Swapping side chains on a minibinder for a guanylate cyclase domain-containing protein

The target is a guanylate cyclase domain-containing protein from Mycobacteriaceae.

Target sequence: MGSAIIDFVCGATSAAVDERLVKTVLFTDIVGSTELLSARGDAHWRRQLDAHDKAVDWLIEKYGGRRAKHTGDGIFALFDGPTKAARCALELVPALATRGIRIRAGVHTGECERRGEEWSGVAVHTGARIGAFAGTGEVLASRTVRDLSAGSGLAFDSLGPQRLKGLPEEVDVYRVTTPGGRTP

Starting minibinder: DYVFDLRSNDPEERKRRARRFLEFIEEELKEFKEKGEKANLMEIRHYLWLLEFNLGRVESPELRKKFVEVARDMIEAFRPYLSGEFEEMLRRMQ

Backbone model:
């Protein structure tokens, strides 16, 4: 609310200056989407994408996030904190699986760059790489997400340090679950 | 060290970082083309967004043209799998 008023008043000057903000990024991807499009008819695939988009938009809204990019079968979303982002991802996996849509997800908290409506920076890239590293139905998170979600009721299983392309340092990666829950 | 960070107060260093970034993306694009249908669309979309975002920090007309060419090549190679938003992105970059 206040952000929208500030943007209106500050207009082009605010949009021209890079902002640096701590955010939690969520990336998801439909596993095997290129192969599915090639093997199935366009009409069937489009109906599945519509169902995917509706579920995604509803759950991102439910957990207080915002979709950062308008994309087809992938999601880039932003949250103010890691617990809601991780819970959003953990709910998305089974919700989409019931419709035959298998996804993977990556979650990271760090300093992002904002220029107008565009988001980038090291934290965004880190989140994308963690998501790309995830297996089918997995929700993976960085150490910052684990540390900032302490006491949340989420479980984090270490996968050890990972060398991720384009990052100068290894990233500690964790599989996220709920107690008593299992990843597929 | 950070291949995606083009920021510098020195114009020649910005050019050097932009070239290094382009070389990285071009190698990734080569790998994506080899993989074909198995290429990671999350990475492809992310690199396209990075190309657009970083173009704002590139002053050299030659390098700006190269950013557009690499983005176009990536979009053309994977057009059936990408949303129409990337065609609009390419128009914005030109």
């Amino acid at each position: 609310m206040g952000s929208a008023i500030i943007d209106f008043v500050c207009g082009a000057t605010s949009a021209a200056v890079d902002e640096r903000l701590v955010k939690t990024v969520l990336f998801t991807d439909i596993v095997g989407s290129t192969e599915l499009l090639s093997a199935r008819g366009d009409a069937h695939w489009r109906r599945q994408l519509d169902a995917h988009d509706k579920a995604v938009d509803w759950l991102i809204e439910k957990y207080g996030g915002r979709r950062a990019k308008h994309t087809g079968d992938g999601i880039f979303a932003l949250f103010d904190g890691p617990t809601k982002a991780a819970r959003c991802a953990l709910e998305l996996v089974p919700a989409l699986a019931t419709r035959g849509i298998r996804i993977r997800a990556g979650v990271h908290t760090g300093e992002c760059e904002r220029r107008g409506e565009e988001w980038s920076g090291v934290a965004v890239h880190t989140g994308a790489r963690i998501g790309a590293f995830a297996g089918t139905g997995e929700v993976l998170a960085s150490r910052t997400v684990r540390d900032l979600s302490a006491g949340s009721g989420l479980a984090f299983d270490s996968l050890g340090p990972q060398r991720l392309k384009g990052l100068p340092e290894e990233v500690d990666v964790y599989r996220v679950t709920t107690p008593g829950g299992r990843t597929p | 060290d950070y291949v995606f960070d083009l920021r510098s107060n020195d114009p020649e260093e910005r050019k050097r970082r932009a070239r290094r970034f382009l070389e990285f993306i071009e190698e990734e694009l080569k790998e994506f083309k080899e993989k074909g249908e198995k290429a990671n669309l999350m990475e492809i979309r992310h690199y396209l967004w990075l190309l657009e975002f970083n173009l704002g920090r590139v002053e050299s007309p030659e390098l700006r043209k190269k950013f557009v060419e690499v983005a176009r090549d990536m979009i053309e190679a994977f057009r059936p799998y990408l949303s129409g938003e990337f065609e609009e992105m390419l128009r914005r970059m030109q």

All structures and outcomes here are model predictions, and experiments might show something different.

In what direction, if any, would the binder swaps Y2L/F24M/L41F/E52R move predicted binding?

Prediction: Downward, so the starting design remains the template, the best design so far and the basis for the next candidate. In the binder's opening loop, L2 keeps target V122 and P168 but loses L167. In helix 1, M24 gives up the phenylalanine's contact with target K165 and G166. In helix 2, F41 still meets target T34, and R52 turns a repulsion with target E118 into a salt bridge. The lost aromatic packing may outweigh that gain.

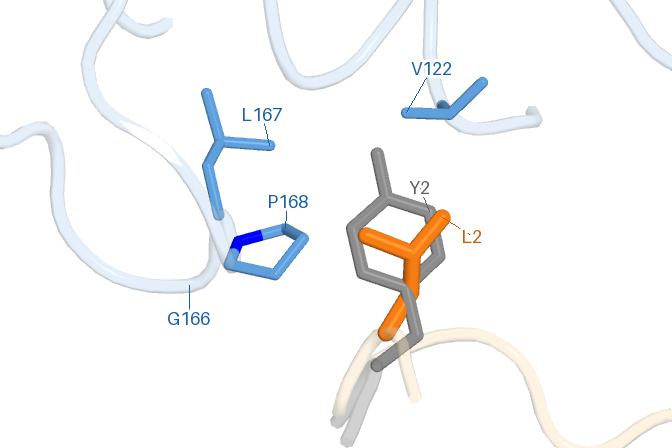
Y2L beside target V122, G166, L167 and P168, with the old side chain gray, the new one orange and target residues blue. In every panel, a dashed line is a polar contact in that particular model; only those that persist from model to model count as bonds in the text.

In the model, does E31W/W49E/F53Y tighten or loosen the complex?

Prediction: It loosens it greatly, and the template stays. The candidate cannot be placed reliably, so only the old contacts offer clues. Binder E31 pairs with target K165, binder W49 lies against target K69, T71 and F76, and binder F53 rests on target R115, E118 and S120. Replacing a broad indole with a small acid is a plausible cause, though no swap is isolated.

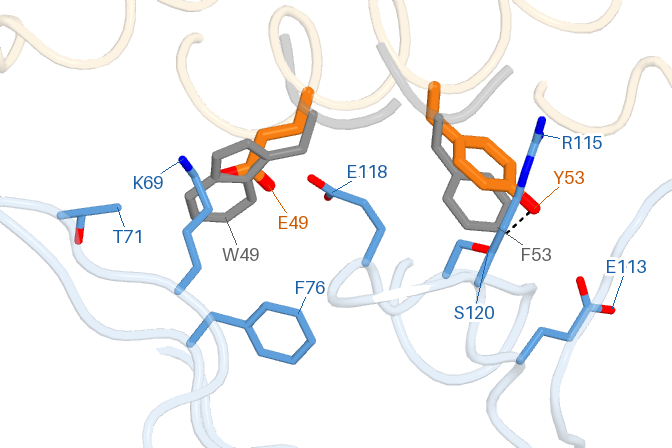
F53Y and W49E with target K69, T71, F76, R115, E118 and S120.

Is Y2T/R7G/F24L/E37L expected to help or harm binding?

Prediction: Harm, and the swaps are dropped. Binder T2 trades ring contacts with target V122, L167 and P168 for a hydrogen bond to the G166 backbone. Binder G7 loses the salt bridge to target E113, and binder L24 leaves target K165 and G166. In a binder loop, L37 adds contact with target S38. Removing the rings at positions 2 and 24 again accompanies a setback, which suggests that smaller side chains cover this target loop poorly.

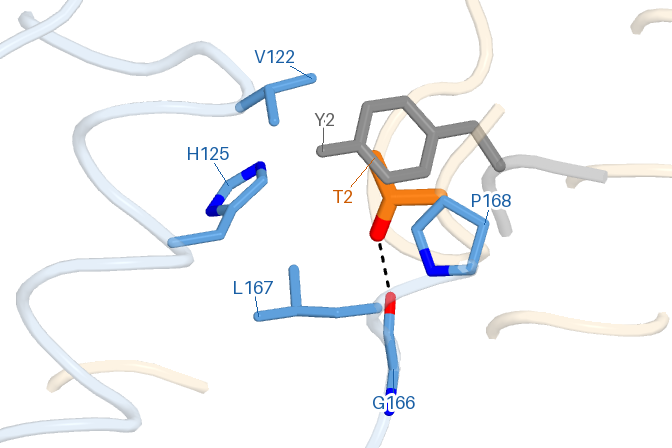
Y2T with target V122, H125, G166, L167 and P168.

Does Y2F/E43I/R57Y leave modelled binding intact?

Prediction: Yes, and it improves it greatly, making this candidate the template. Binder F2 keeps a ring, now against target G121, V122 and H125. In helix 2, I43 exchanges a salt bridge with target R129 for packing against A128, R129 and A132, where alanine methyls and the arginine's aliphatic stem should suit a hydrophobic partner. Binder Y57 replaces salt bridges to target D18 and E113 with hydrogen bonds, and it also bonds to target R115, whose charge the old arginine shared. Any of the three swaps could contribute.

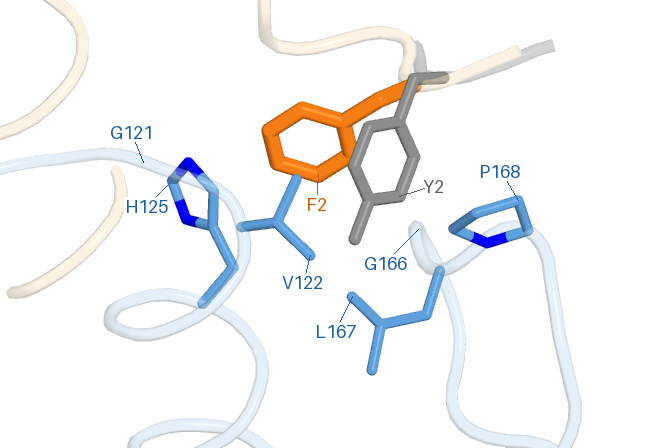
Y2F with target G121, V122, H125, L167 and P168.

What does F53S/Y57H/P80T/F86Y do to complex formation?

Prediction: Complex formation is strongly disfavored, and the template is retained. Binder F53 spreads across target R115, E118, W119 and S120, whereas serine only grazes E118. Binder H57 keeps a hydrogen bond to target R115 but loses those to D18 and E113. In helix 3, T80 stays marginal to target L37, and in helix 4, Y86 draws back from target T71. Uncovering the target's strand surface is probably the main cost.

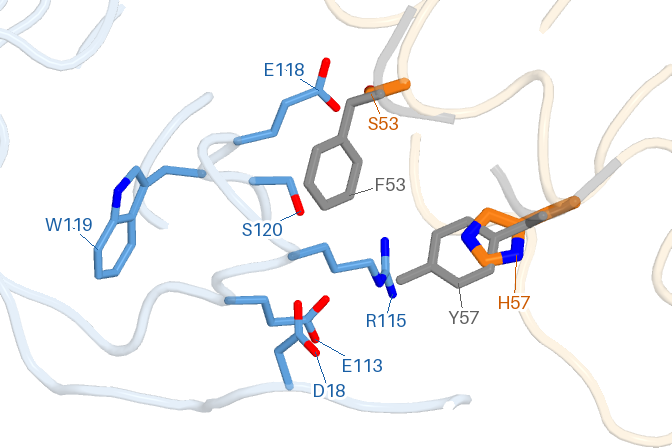
F53S and Y57H with target D18, E113, R115, E118, W119 and S120.

Which way, if any, would I43E alone move predicted binding?

Prediction: Downward, so I43 stays. Glutamate restores the salt bridge to target R129 but gives up A128 and A132, and binder F24 loses target K165 and G166. This single reversal shows that isoleucine is preferred here, presumably because covering a nonpolar patch is worth more than a charge pair that competes with water.

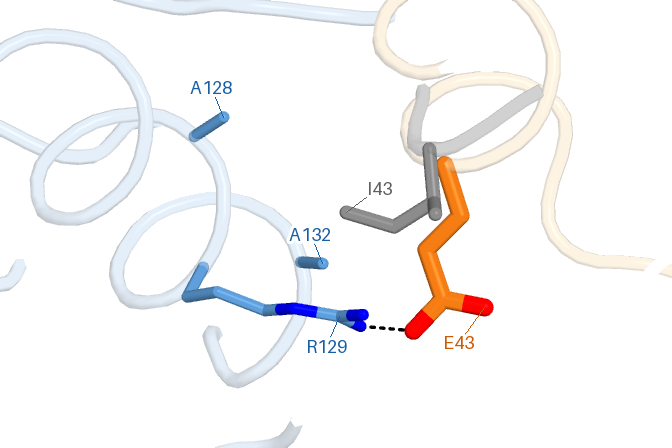
I43E with target A128, R129 and A132.

Does D5K/N54Y/E59D/S60D tighten or loosen the computed complex?

Prediction: It tightens it, and all four swaps enter the template. Binder N54 in helix 2 has no lasting partner, while tyrosine reaches target E113 and S120 and hydrogen bonds to E113 and the G121 backbone. Binder loop positions 5, 59 and 60 do not engage the target before or after. Y54 is the visible addition, but this candidate cannot separate it from indirect effects of the loop swaps.

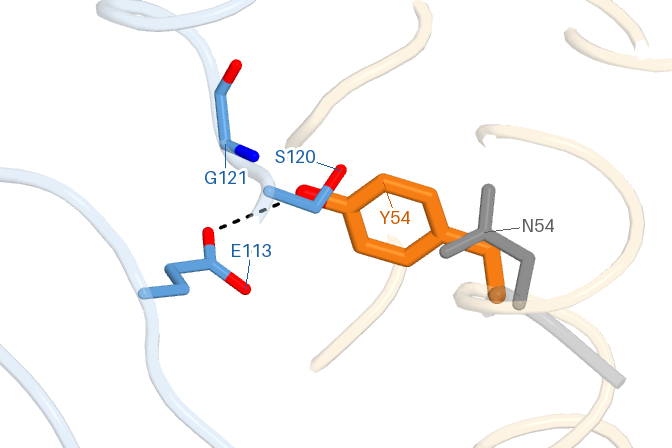
N54Y with target E113, S120 and G121.

Put plainly, does F4G/K38N/I43E/E52K help or harm predicted binding?

Prediction: It harms it severely, and none of the swaps is kept. Binder G4 loses the ring contact with target H125 and may make the opening loop floppier. Binder E43 pairs with target R129 and K165, but binder E28 loses its bridge to the former and E31 its bridge to the latter. Binder K52 pairs with target E118, while position 38 remains out of contact. New salt bridges apparently cannot repay lost packing, especially when they displace existing ones.

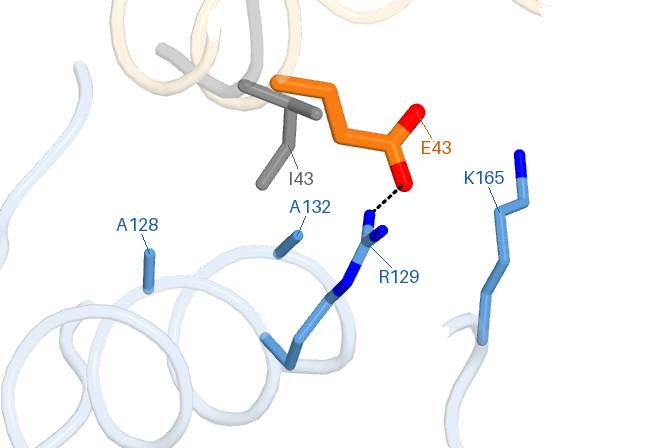
I43E with target A128, R129, A132 and K165.

Does modelled binding stay intact with N40E/H46N/W49R?

Prediction: No, it is greatly impaired, and the template stands. In helix 2, N46 keeps a hydrogen bond to target H125 and contact with A128, but lacks the histidine's packing against V124 and H125. Binder R49 holds target F76 and loses K69 and T71, while binder loop residue 40 loses its faint contacts. The rings in the middle of helix 2 seem to supply a fit that these polar replacements do not.

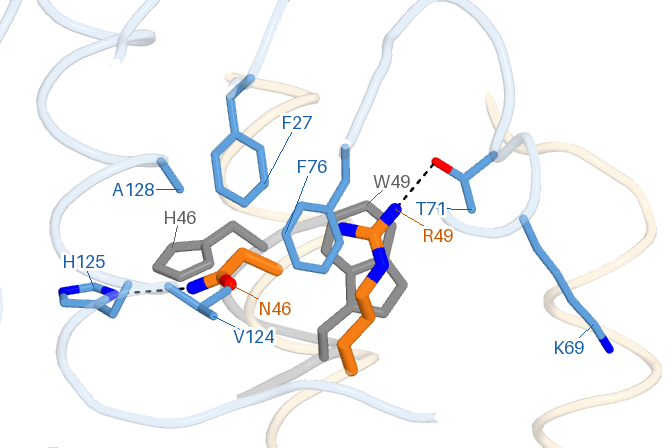
H46N and W49R with target K69, T71, F76, V124, H125 and A128.

How does Y81H affect complex formation?

Prediction: Complex formation is disfavored, so Y81 remains. Either ring in helix 3 touches target T34. Elsewhere, binder Y54 loses its hydrogen bond to target E113, and binder E52 gains a salt bridge to target K69. The larger tyrosine may cover its site better, but the local contacts do not explain the result.

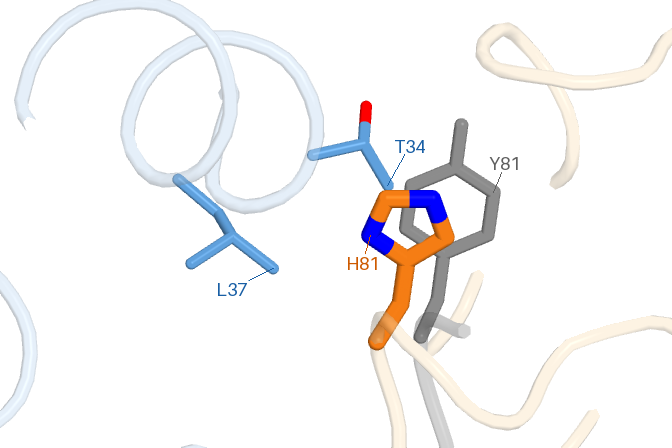
Y81H with target T34 and L37.

In what direction, if any, would E28D/N40E/M42F/F53L shift computed binding?

Prediction: Sharply downward, leaving the template as it is. The model finds no dependable arrangement for this candidate. In the template, binder M42 in helix 2 fits among target F27, T28, D29, G131 and A132, a space that may suit a flexible chain better than a rigid ring. Binder D28 may fall short of target R129 and K165, and binder L53 offers less surface than phenylalanine. These possible costs cannot be separated.

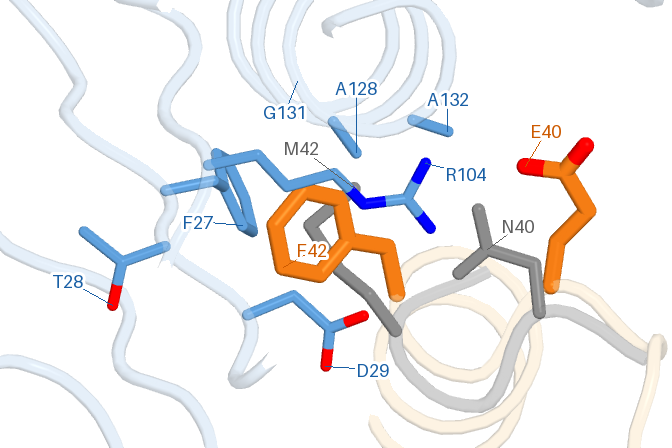
M42F and N40E with target F27, T28, D29, R104, G131 and A132.

Is the modelled complex tighter or looser with F24Y/H46R/E52L/F53D?

Prediction: Much looser, and the candidate is set aside. Its placement is too uncertain to read new contacts. Judging from the template, binder R46 would push a long cation into the histidine's site by target V124, H125 and A128. Binder D53 would put an acid near target E113 and E118 where a ring used to lie. Either could be disruptive.

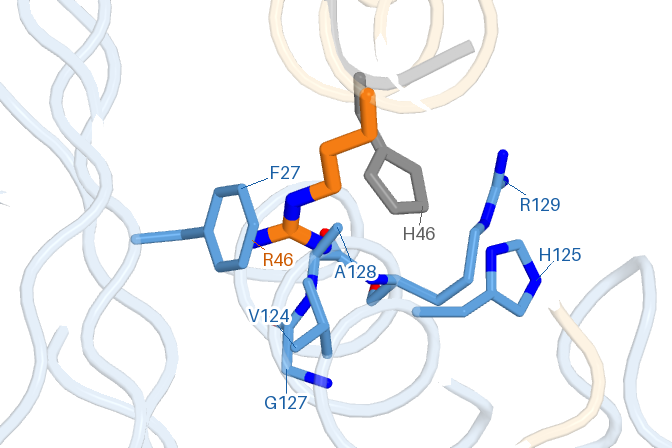
H46R, laid onto the template's pose, with target F27, V124, H125, A128 and R129.

Does L50A help or harm expected binding?

Prediction: It helps, and A50 joins the template. The leucine in helix 2 only brushes target S120 and H125, and alanine keeps just the light touch on S120. The contacts do not account for the gain. A smaller side chain might let the neighboring rings settle more comfortably.

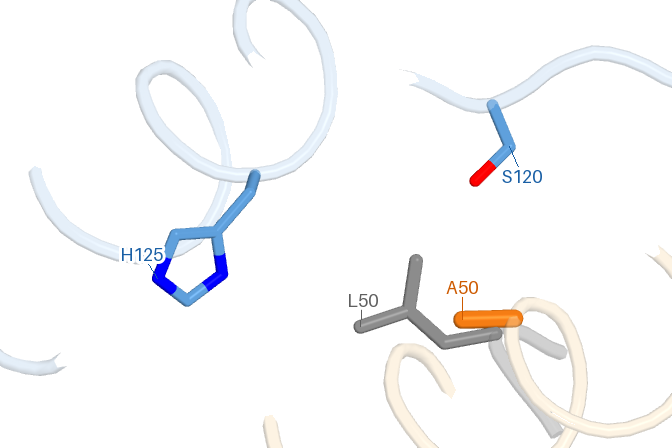
L50A with target S120 and H125.

Does F2Y/A50M/Y57R leave predicted binding intact?

Prediction: Yes, at about the same level, so the template is kept. The binder does shift its pose. Its Y2 leaves target V122 and P168 for I6 and D7, its M50 reaches target I5, and its F4 loses target H125. Binder R57 meets target A12 and S14 and pairs with D18 and E113, though it sits near the positive target R115. Gains and losses appear to cancel.

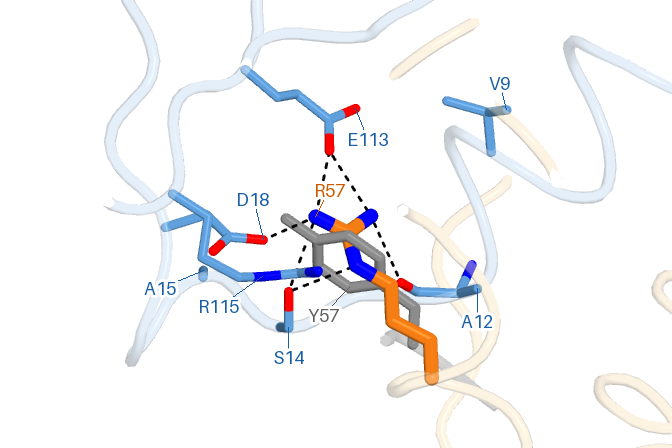
Y57R with target A12, S14, D18, E113 and R115.

What is the effect of Y54N on complex formation?

Prediction: Complex formation is essentially unaffected, and the template keeps Y54. Asparagine gives up the contacts with target E113, S120 and G121, while binder Y57 picks up a hydrogen bond to target E113, perhaps in compensation. Y54 is therefore dispensable in this setting, which cautions against crediting it for the earlier gain from D5K/N54Y/E59D/S60D.

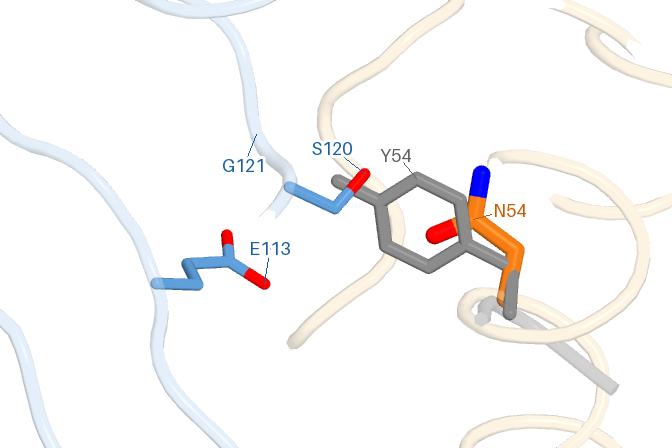
Y54N with target E113, S120 and G121.

Which way, if any, would R7Y move modelled binding?

Prediction: It stays about where it is, and R7 is retained. This loop arginine pairs with target D18 but also lies near the positive target R20. Tyrosine removes both attraction and repulsion and only skims R20, while binder Y57 gains a hydrogen bond to target E113. The changes plausibly balance.

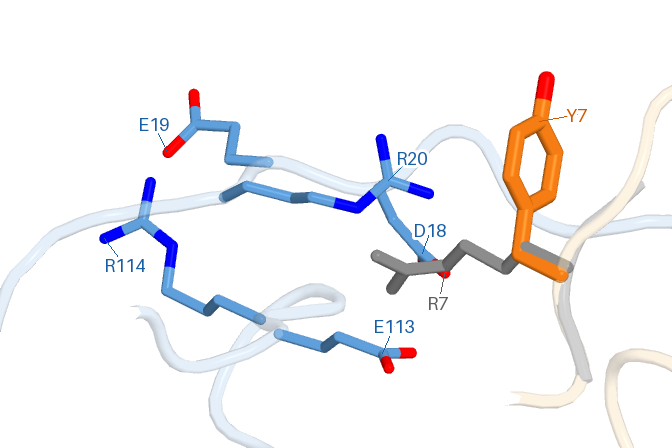
R7Y with target D18, R20 and E113.

The best design overall carries Y2F/D5K/E43I/L50A/N54Y/R57Y/E59D/S60D. It is predicted to bind far better than the starting design, and its interface is modelled with confidence.

Final minibinder: DFVFKLRSNDPEERKRRARRFLEFIEEELKEFKEKGEKANLMIIRHYLWALEFYLGYVDDPELRKKFVEVARDMIEAFRPYLSGEFEEMLRRMQ

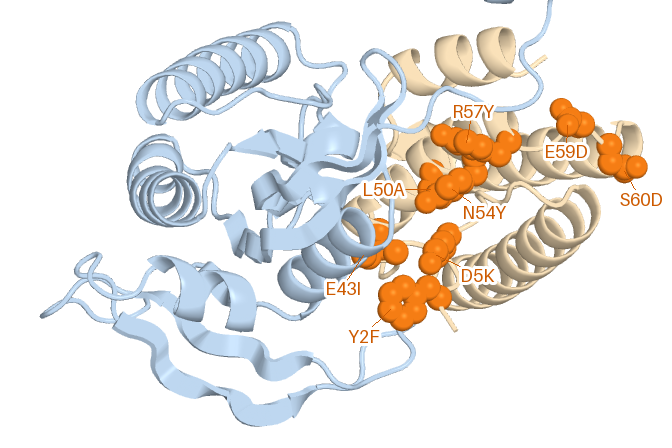
The whole final complex, with the target pale blue, the binder pale orange and side chains that differ from the start as orange spheres.

The predictions favor a binder whose helix 2 carries the interface with hydrophobic and ring-bearing side chains. Single swaps support isoleucine over glutamate at 43, facing target A128, R129 and A132, and alanine over leucine at 50. In helix 3, they support tyrosine over histidine at 81, beside target T34.

Grouped swaps suggest, less directly, keeping binder M42 flexible beside target F27, H46 against target V124 and H125, W49 over target K69, T71 and F76, and F53 across target R115 and E118 to S120. They also favor aromatic rings at binder positions 2, 4 and 24, which cover target V122, H125 and the K165 to P168 loop. Around this core, the final model retains salt bridges from binder E28 and E31 to the target's R129 and K165 patch, and from binder R45 to target D73. Binder positions 7 and 54 tolerate the single swaps tried.

The predictions argue against shrinking the central rings, putting charges at binder positions 43, 46, 49 or 53, and giving up nonpolar packing for an extra salt bridge.